Q: What is the target?

A: The FlgN protein of Methylocapsa palsarum, or possibly one domain of it.

Target sequence: MWNDRDTEANAAQGELRIILNAFINSVERLEEVLEHETILLKQHKPIALYDFNHKKSHGLLEFSRAMIALRALDPAAADSTANAPLIRLRSKLNENLTILQTHLEAVGAVAASIARAIQEHDSDGTYSQSINTNGRQR

Q: And the starting binder, a 72-residue minibinder, reads: MDKKEKKKLKKELIKQIKLVLELLDIFENFGGGGPKDNEKNRKKRVEKDARKIFKLVDKAFDVYMDLDDDDD

This is the structural model for those sequences.
Amino acid sequence: MWNDRDTEANAAQGELRIILNAFINSVERLEEVLEHETILLKQHKPIALYDFNHKKSHGLLEFSRAMIALRALDPAAADSTANAPLIRLRSKLNENLTILQTHLEAVGAVAASIARAIQEHDSDGTYSQSINTNGRQR
Amino acid sequence: MDKKEKKKLKKELIKQIKLVLELLDIFENFGGGGPKDNEKNRKKRVEKDARKIFKLVDKAFDVYMDLDDDDD
């Protein structure tokens, strides 16, 4: 079995399969992280956002590396095999983005609501109480 | 929730939104990106989108901070 071109072709085929599996696994791991976070955010439960930040950062790195490797080896194979996993991932990403934006607005809306109530009690014009706590004038 | 917890929550939400935007941008450019569709251009697009989200959060959070400031 010495120095055979068929052996090199079989090795390239094996490399593609390994890279495709790593890509699909990276997509599935990201989907699980996104689904879990989205569910917890929708339930308004206490959530360790820093844990999900770390999991997403790791998933982004894995996904990017797997994408680059797959595109470098065979872009056509990437397009045909990766289609369904990518459609699912995109759907989960959009859902997660929406709920994250909703939570961000809720944090801002609580603060803005408190400020608006204080302003309406004071006659229209200024945030003078907030500014005076720093000893500065506007 | 106290003032430190809200700042931490804001920071983590911003980090996560940036990550999701970066993932979406990689996805959007997966099947057709040429040599010019590189990491530099992708990060510029993500940063632009993230700045829109940051302005909303920073404005609301700045209002909240002004209410709680300096009566230690």

Where does it sit?

A: Its first helix lies along a largely hydrophobic helical surface, including the target's L60, F63, L93 and L100, with a polar patch at E37, N53 and K56. Its second helix covers target residues from L104 to A115. Every structure and binding effect here is a computed prediction, not a measurement. Mutations are always the binder's, and each trial is compared with the parent, the best design so far.

Q: Trial 1, true or false: L13M+I26F+Y64A+D66R binds less tightly than the parent.

A: True, as predicted. In the parent, L13 rests against the target's L49, H103 and L104, I26 against F63 and M67, and Y64 against A111; D66 has no steady partner. The variant has no reliable pose, so the cause is unclear.

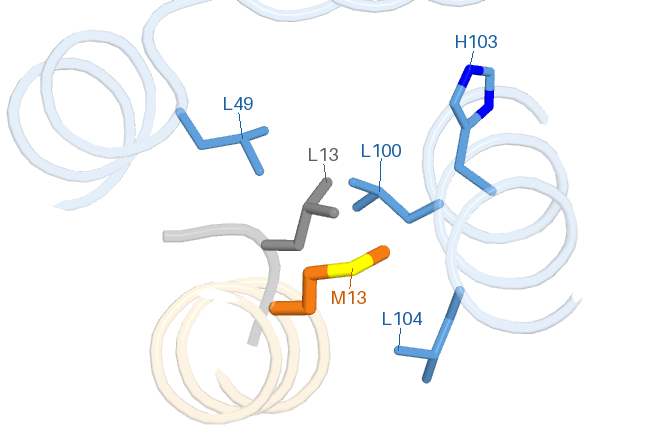
L13M near target L49, H103 and L104, with the old side chain gray, the new one orange and target residues blue. Here and below, any dashes link polar atoms that lie close in one sampled model; only those that persist from model to model count as bonds in the text.

Q: Would K6Y+F27I be preferred in trial 2?

A: Yes, it is predicted to bind far better, and becomes the parent. K6 had no steady contact, whereas Y6 reaches the target's V107 and A111. I27 keeps F27's contacts with target L86 and R90 and adds F63 and L89. Both plausibly bury more hydrophobic surface, though their shares cannot be separated.

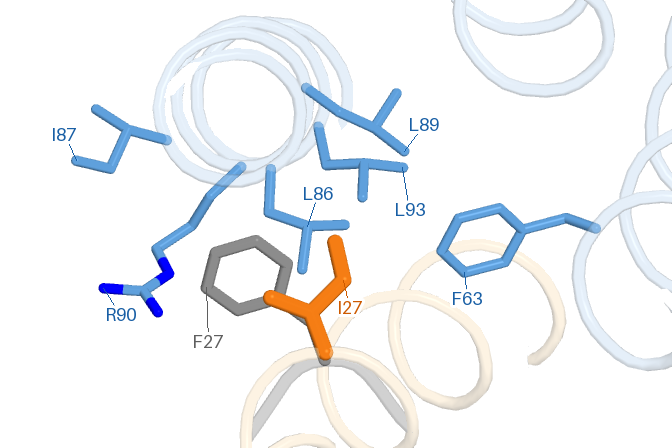
F27I among target F63, L86, L89 and R90.

Q: Does trial 3, Y6R+E12D+L21P+G31D, improve or spoil binding?

A: It spoils predicted binding badly, leaving no dependable pose. It removes the Y6 ring, shortens E12, which hydrogen-bonds to target N53, and adds charge at loop position 31. L21, which touched target L97, becomes a proline that may disrupt the first helix.

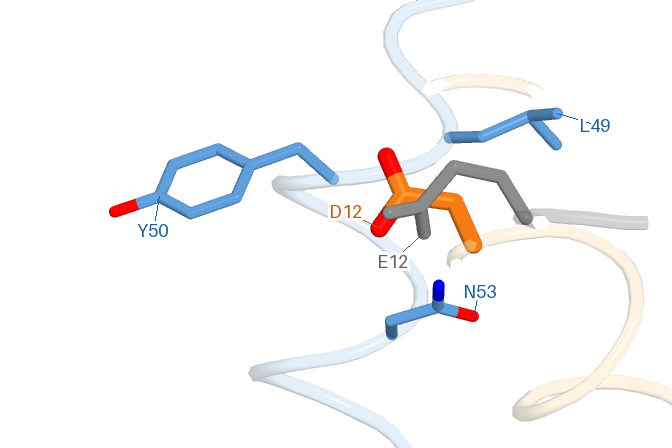
E12D beside target L49, Y50 and N53.

Q: Trial 4: does L9G+L19F+E22R+G31S help or hurt?

A: It hurts, by prediction. F19 gains contact with the target's K56 and L60, but G9 loses V107 and R22 only grazes L60, which E22 lay against. S31 changes little. Glycine may also loosen the helix.

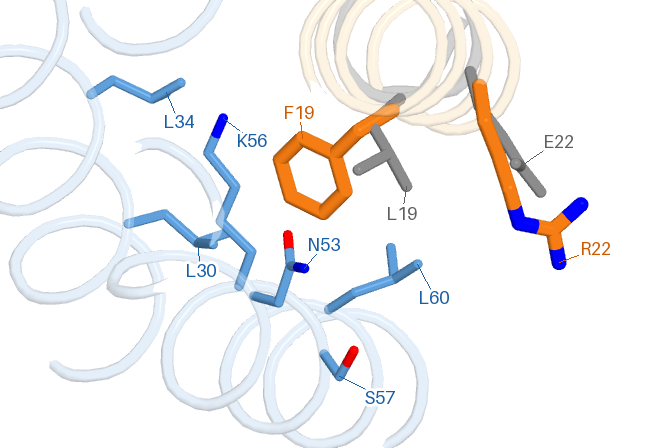
L19F and E22R near target K56 and L60.

Q: Is E12K+L13I+E22K+Y64M, trial 5, a stronger or weaker candidate?

A: Much weaker, the prediction suggests. K12 loses the hydrogen bond to target N53, I13 keeps L104 but loses L49 and H103, and M64 leaves A111. K22 still touches L60. Polar and hydrophobic contacts disappear together, so either could matter.

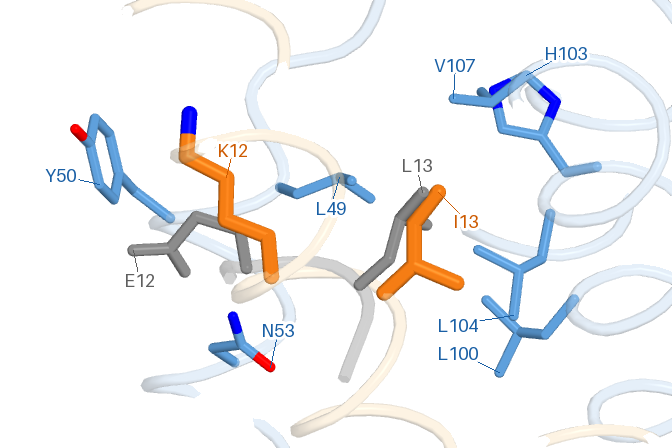
L13I and E12K near target L49, N53, H103 and L104.

Q: Is trial 6, I27L+I53A+L67F+D71F, a gain or a loss?

A: A predicted loss. L27 adds the target's L93, but A53 gives up Q101, F67 trades A115 for I118, and F71 finds no partner. The binder's L23 and L24 also lose target F63 and R90, which may offset the additions.

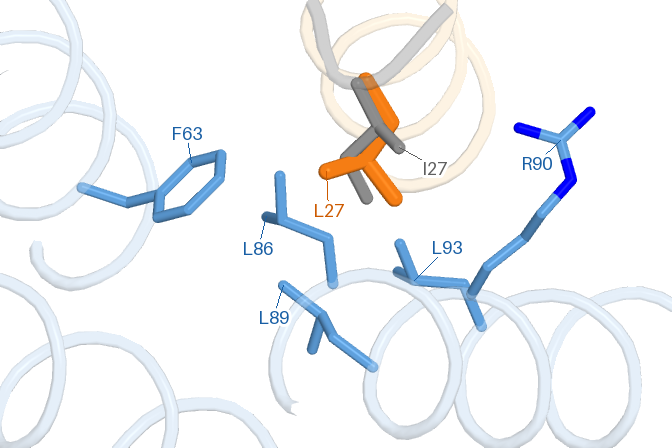
I27L among target F63, L86, L89 and L93.

Q: Trial 7, true or false: Q16R+L19M weakens binding.

A: True, and the predicted drop is large. Q16 hydrogen-bonded to the target's E37, K56 and L49 backbone. R16 replaces that network with a salt bridge to E37, while M19 settles against K56. A long, positive side chain may fit poorly beside that lysine, though M19 could contribute.

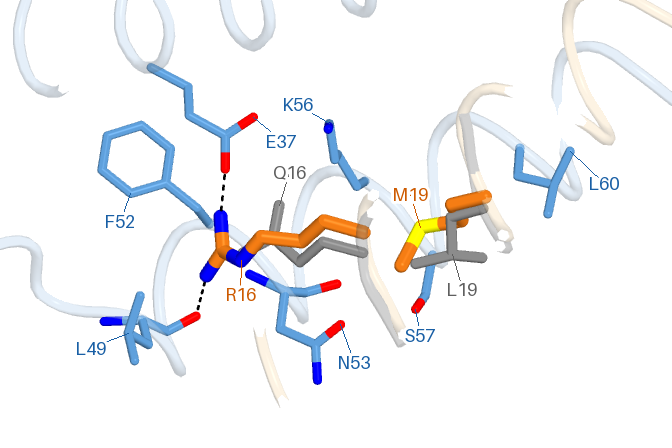
Q16R and L19M near target E37, L49 and K56.

Q: Would trial 8, L9E+E12N+Q16M+I17V, be preferred over the parent?

A: No, the parent is predicted to bind far better, and the variant's placement is uncertain. Methionine cannot reproduce Q16's hydrogen bonds, and N12 has less reach toward target N53. E9 puts charge where leucine met target V107, and V17 shrinks a side chain that touched L97, L100 and L104.

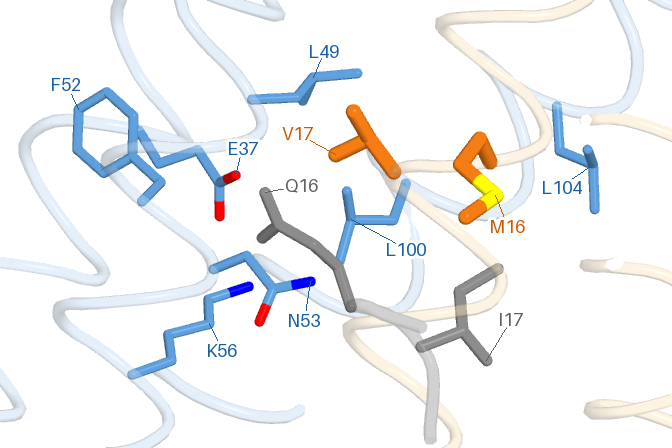
Q16M and I17V near target E37, K56 and L100, with the variant laid onto the earlier design's pose.

Q: Does L13R+Q16R+L24W+F30V improve or spoil things in trial 9?

A: It severely spoils computed binding, and no trustworthy pose emerges. Arginines replace L13's hydrophobic packing and Q16's hydrogen bonds. W24 adds bulk where leucine met target R90 and L93, and V30 removes a ring that touched M67, R71, A78, A82 and L86. Any of these could be responsible.

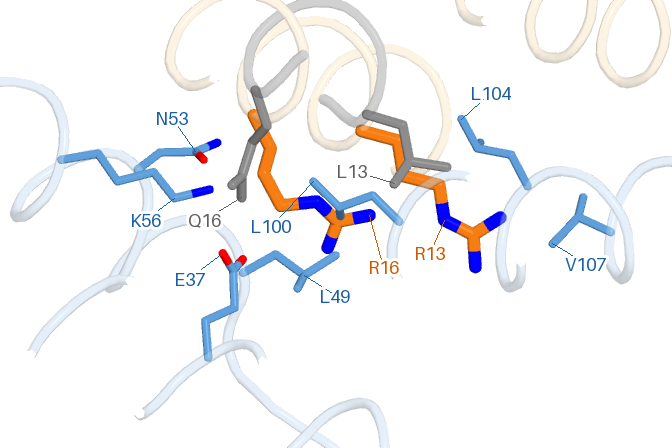
Q16R and L13R near target E37, L49, K56 and L104.

Q: Trial 10: does K15Q+I17M help or hurt?

A: It is predicted to hurt. Q15 still touches target N53, and M17 keeps isoleucine's partners while adding Q101. However, the binder's V57 and L67 lose target L104 and A115, perhaps because the second helix shifts.

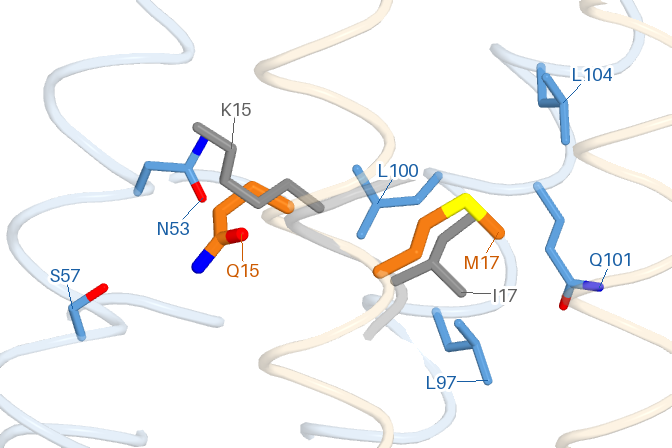
I17M and K15Q near target N53, L97, Q101 and L104.

Q: Is trial 11, L9M+I27Y+N29G+F30L, stronger or weaker?

A: Far weaker, as modelled. M9 and G29 keep their predecessors' contacts, but Y27 loses the target's F63 and L89, and L30 retains only M67 and L86. This end of the interface seems less well filled.

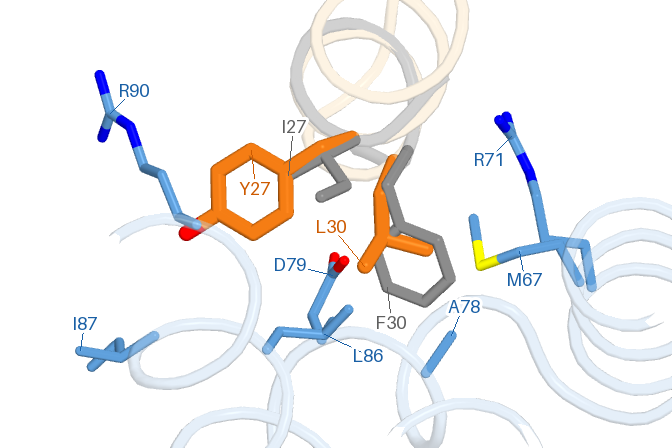
F30L and I27Y near target M67, R71, L86 and R90.

Q: Is L24F+F61Y, trial 12, a gain or a loss?

A: A large predicted loss, without a credible pose. L24 lay against target R90 and L93, while F61 had no steady contact. A ring at 24 may crowd the site, but the added hydroxyl at 61 cannot be ruled out.

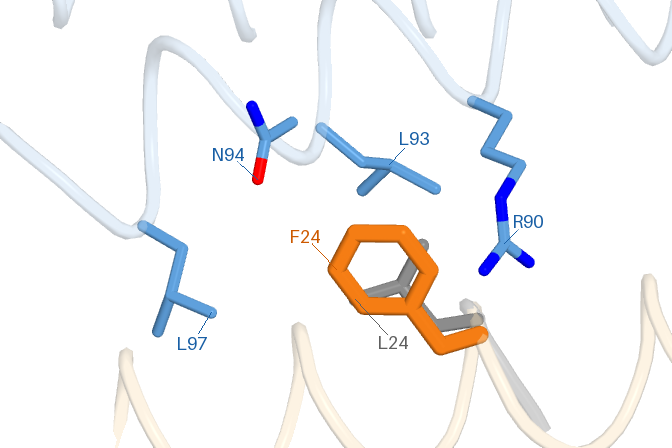
L24F beside target R90 and L93.

Q: Trial 13, true or false: L9F+Q16F+I27Y+V57L binds less tightly.

A: True, far less tightly by prediction, and its position is unresolved. F16 cannot make glutamine's side-chain hydrogen bonds. The other mutations enlarge residues that touched target V107, the patch around F63, and L104, respectively, so crowding is possible.

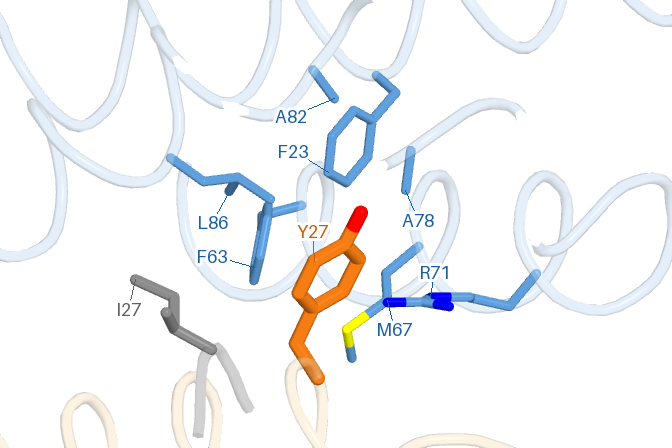
I27Y near target F63, M67 and L86.

Q: Would L23V+L24Q+V46I+Y64Q be preferred in trial 14?

A: No, the parent's predicted binding is better. V23 keeps leucine's partners, Q24 trades target R90 for a hydrogen bond to N94, and I46 makes no steady contact. Q64 loses target A111, and the binder's F30 and L67 lose L86 and A115. The new bond apparently does not repay the lost packing.

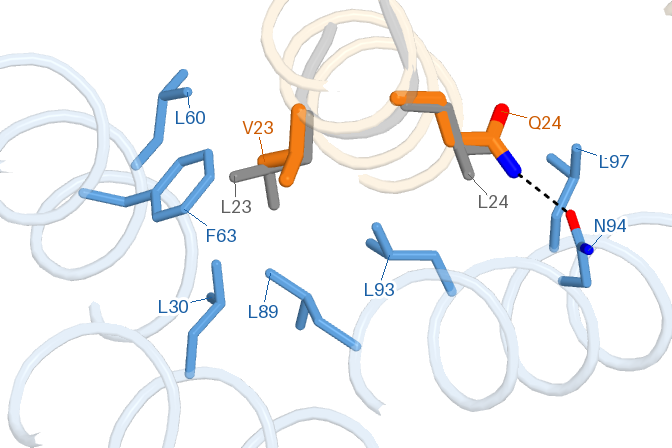
L23V and L24Q near target L60, F63, L93 and N94.

Q: Does trial 15, E12Q+Q16S+R42E+V46I, improve or spoil binding?

A: It improves predicted binding and becomes the parent. Q12 adds the target's Y50 and a backbone hydrogen bond with N53. S16 gives up E37 and L49 but hydrogen-bonds to N53 and K56. E42 has no steady partner, and I46 only brushes the target. The binder's I14 and I53 gain target L104, so the small serine may allow closer seating, though no mutation is isolated.

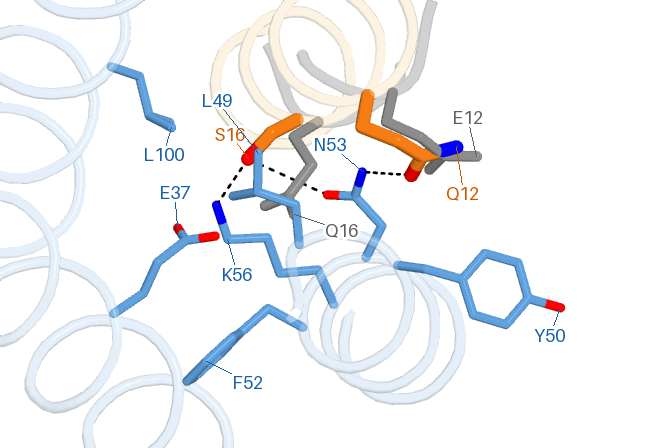
Q16S and E12Q near target Y50, N53 and K56.

Q: Trial 16: does K10A+V57L help or hurt?

A: It hurts in the prediction. Position 10 stays marginal, while L57 moves from the target's L104 and G108 to V107 and A111. The binder's I53, F54 and F61 each lose a contact, suggesting that leucine displaces the second helix, despite a new salt bridge from binder E28 to target R90.

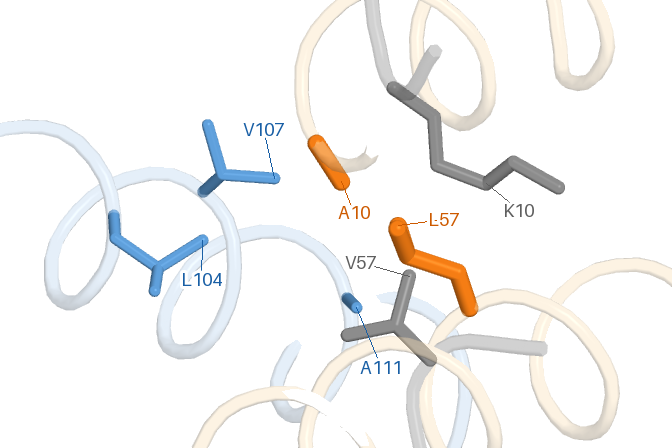
V57L and K10A near target L104, V107 and A111, with the old binder laid onto the new pose.

Q: Is G31L+D49E+V57L+Y64E, trial 17, stronger or weaker?

A: Weaker, by computation. L31 gains the target's N83 and L86, but L57 shifts as before, E64 loses A111 and I114, and E49 approaches target E105, where like charges may repel.

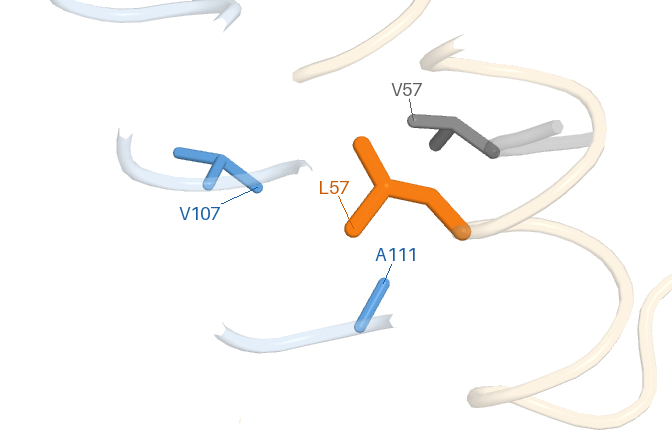
V57L beside target V107 and A111, with the old binder laid onto the new pose.

Q: Which design is best overall?

A: The one from trial 15, carrying K6Y+E12Q+Q16S+F27I+R42E+V46I. It is predicted to bind far better than the start, with a confidently modelled interface.

Final sequence: MDKKEYKKLKKQLIKSIKLVLELLDIIENFGGGGPKDNEKNEKKRIEKDARKIFKLVDKAFDVYMDLDDDDD

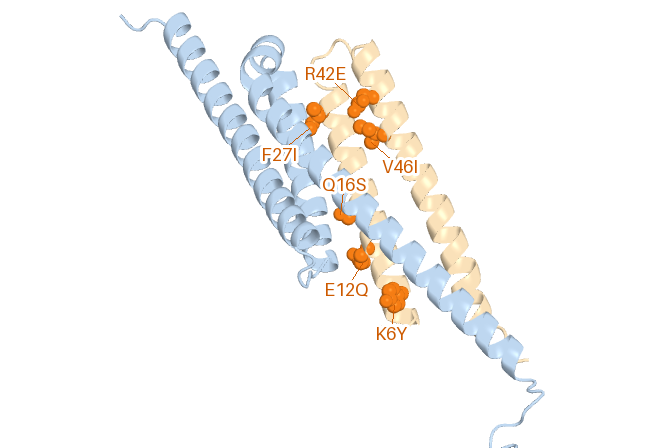
The final complex, with the target pale blue, the binder pale orange and side chains that differ from the start as orange spheres.

Q: What does this target want from a binder?

A: The predictions favor a hydrophobic first-helix face, with L13, I17, V20, L23, L24 and I27 covering the target's leucine-rich surface, flanked by the rings of Y6 and F30. Facing the target's N53 and K56, they favor neutral hydrogen-bonding side chains, glutamine at 12 and serine at 16. On the binder's second helix, they favor compact V57 against target L104 and G108, with Y64 and L67 continuing the hydrophobic contact.

They disfavor designs with arginine or large hydrophobic residues at 16, aromatics at 24 or 27, smaller residues at 30, leucine at 57, no tyrosine at 64, or proline within the first helix. Because mutations always come in groups, these preferences are inferences.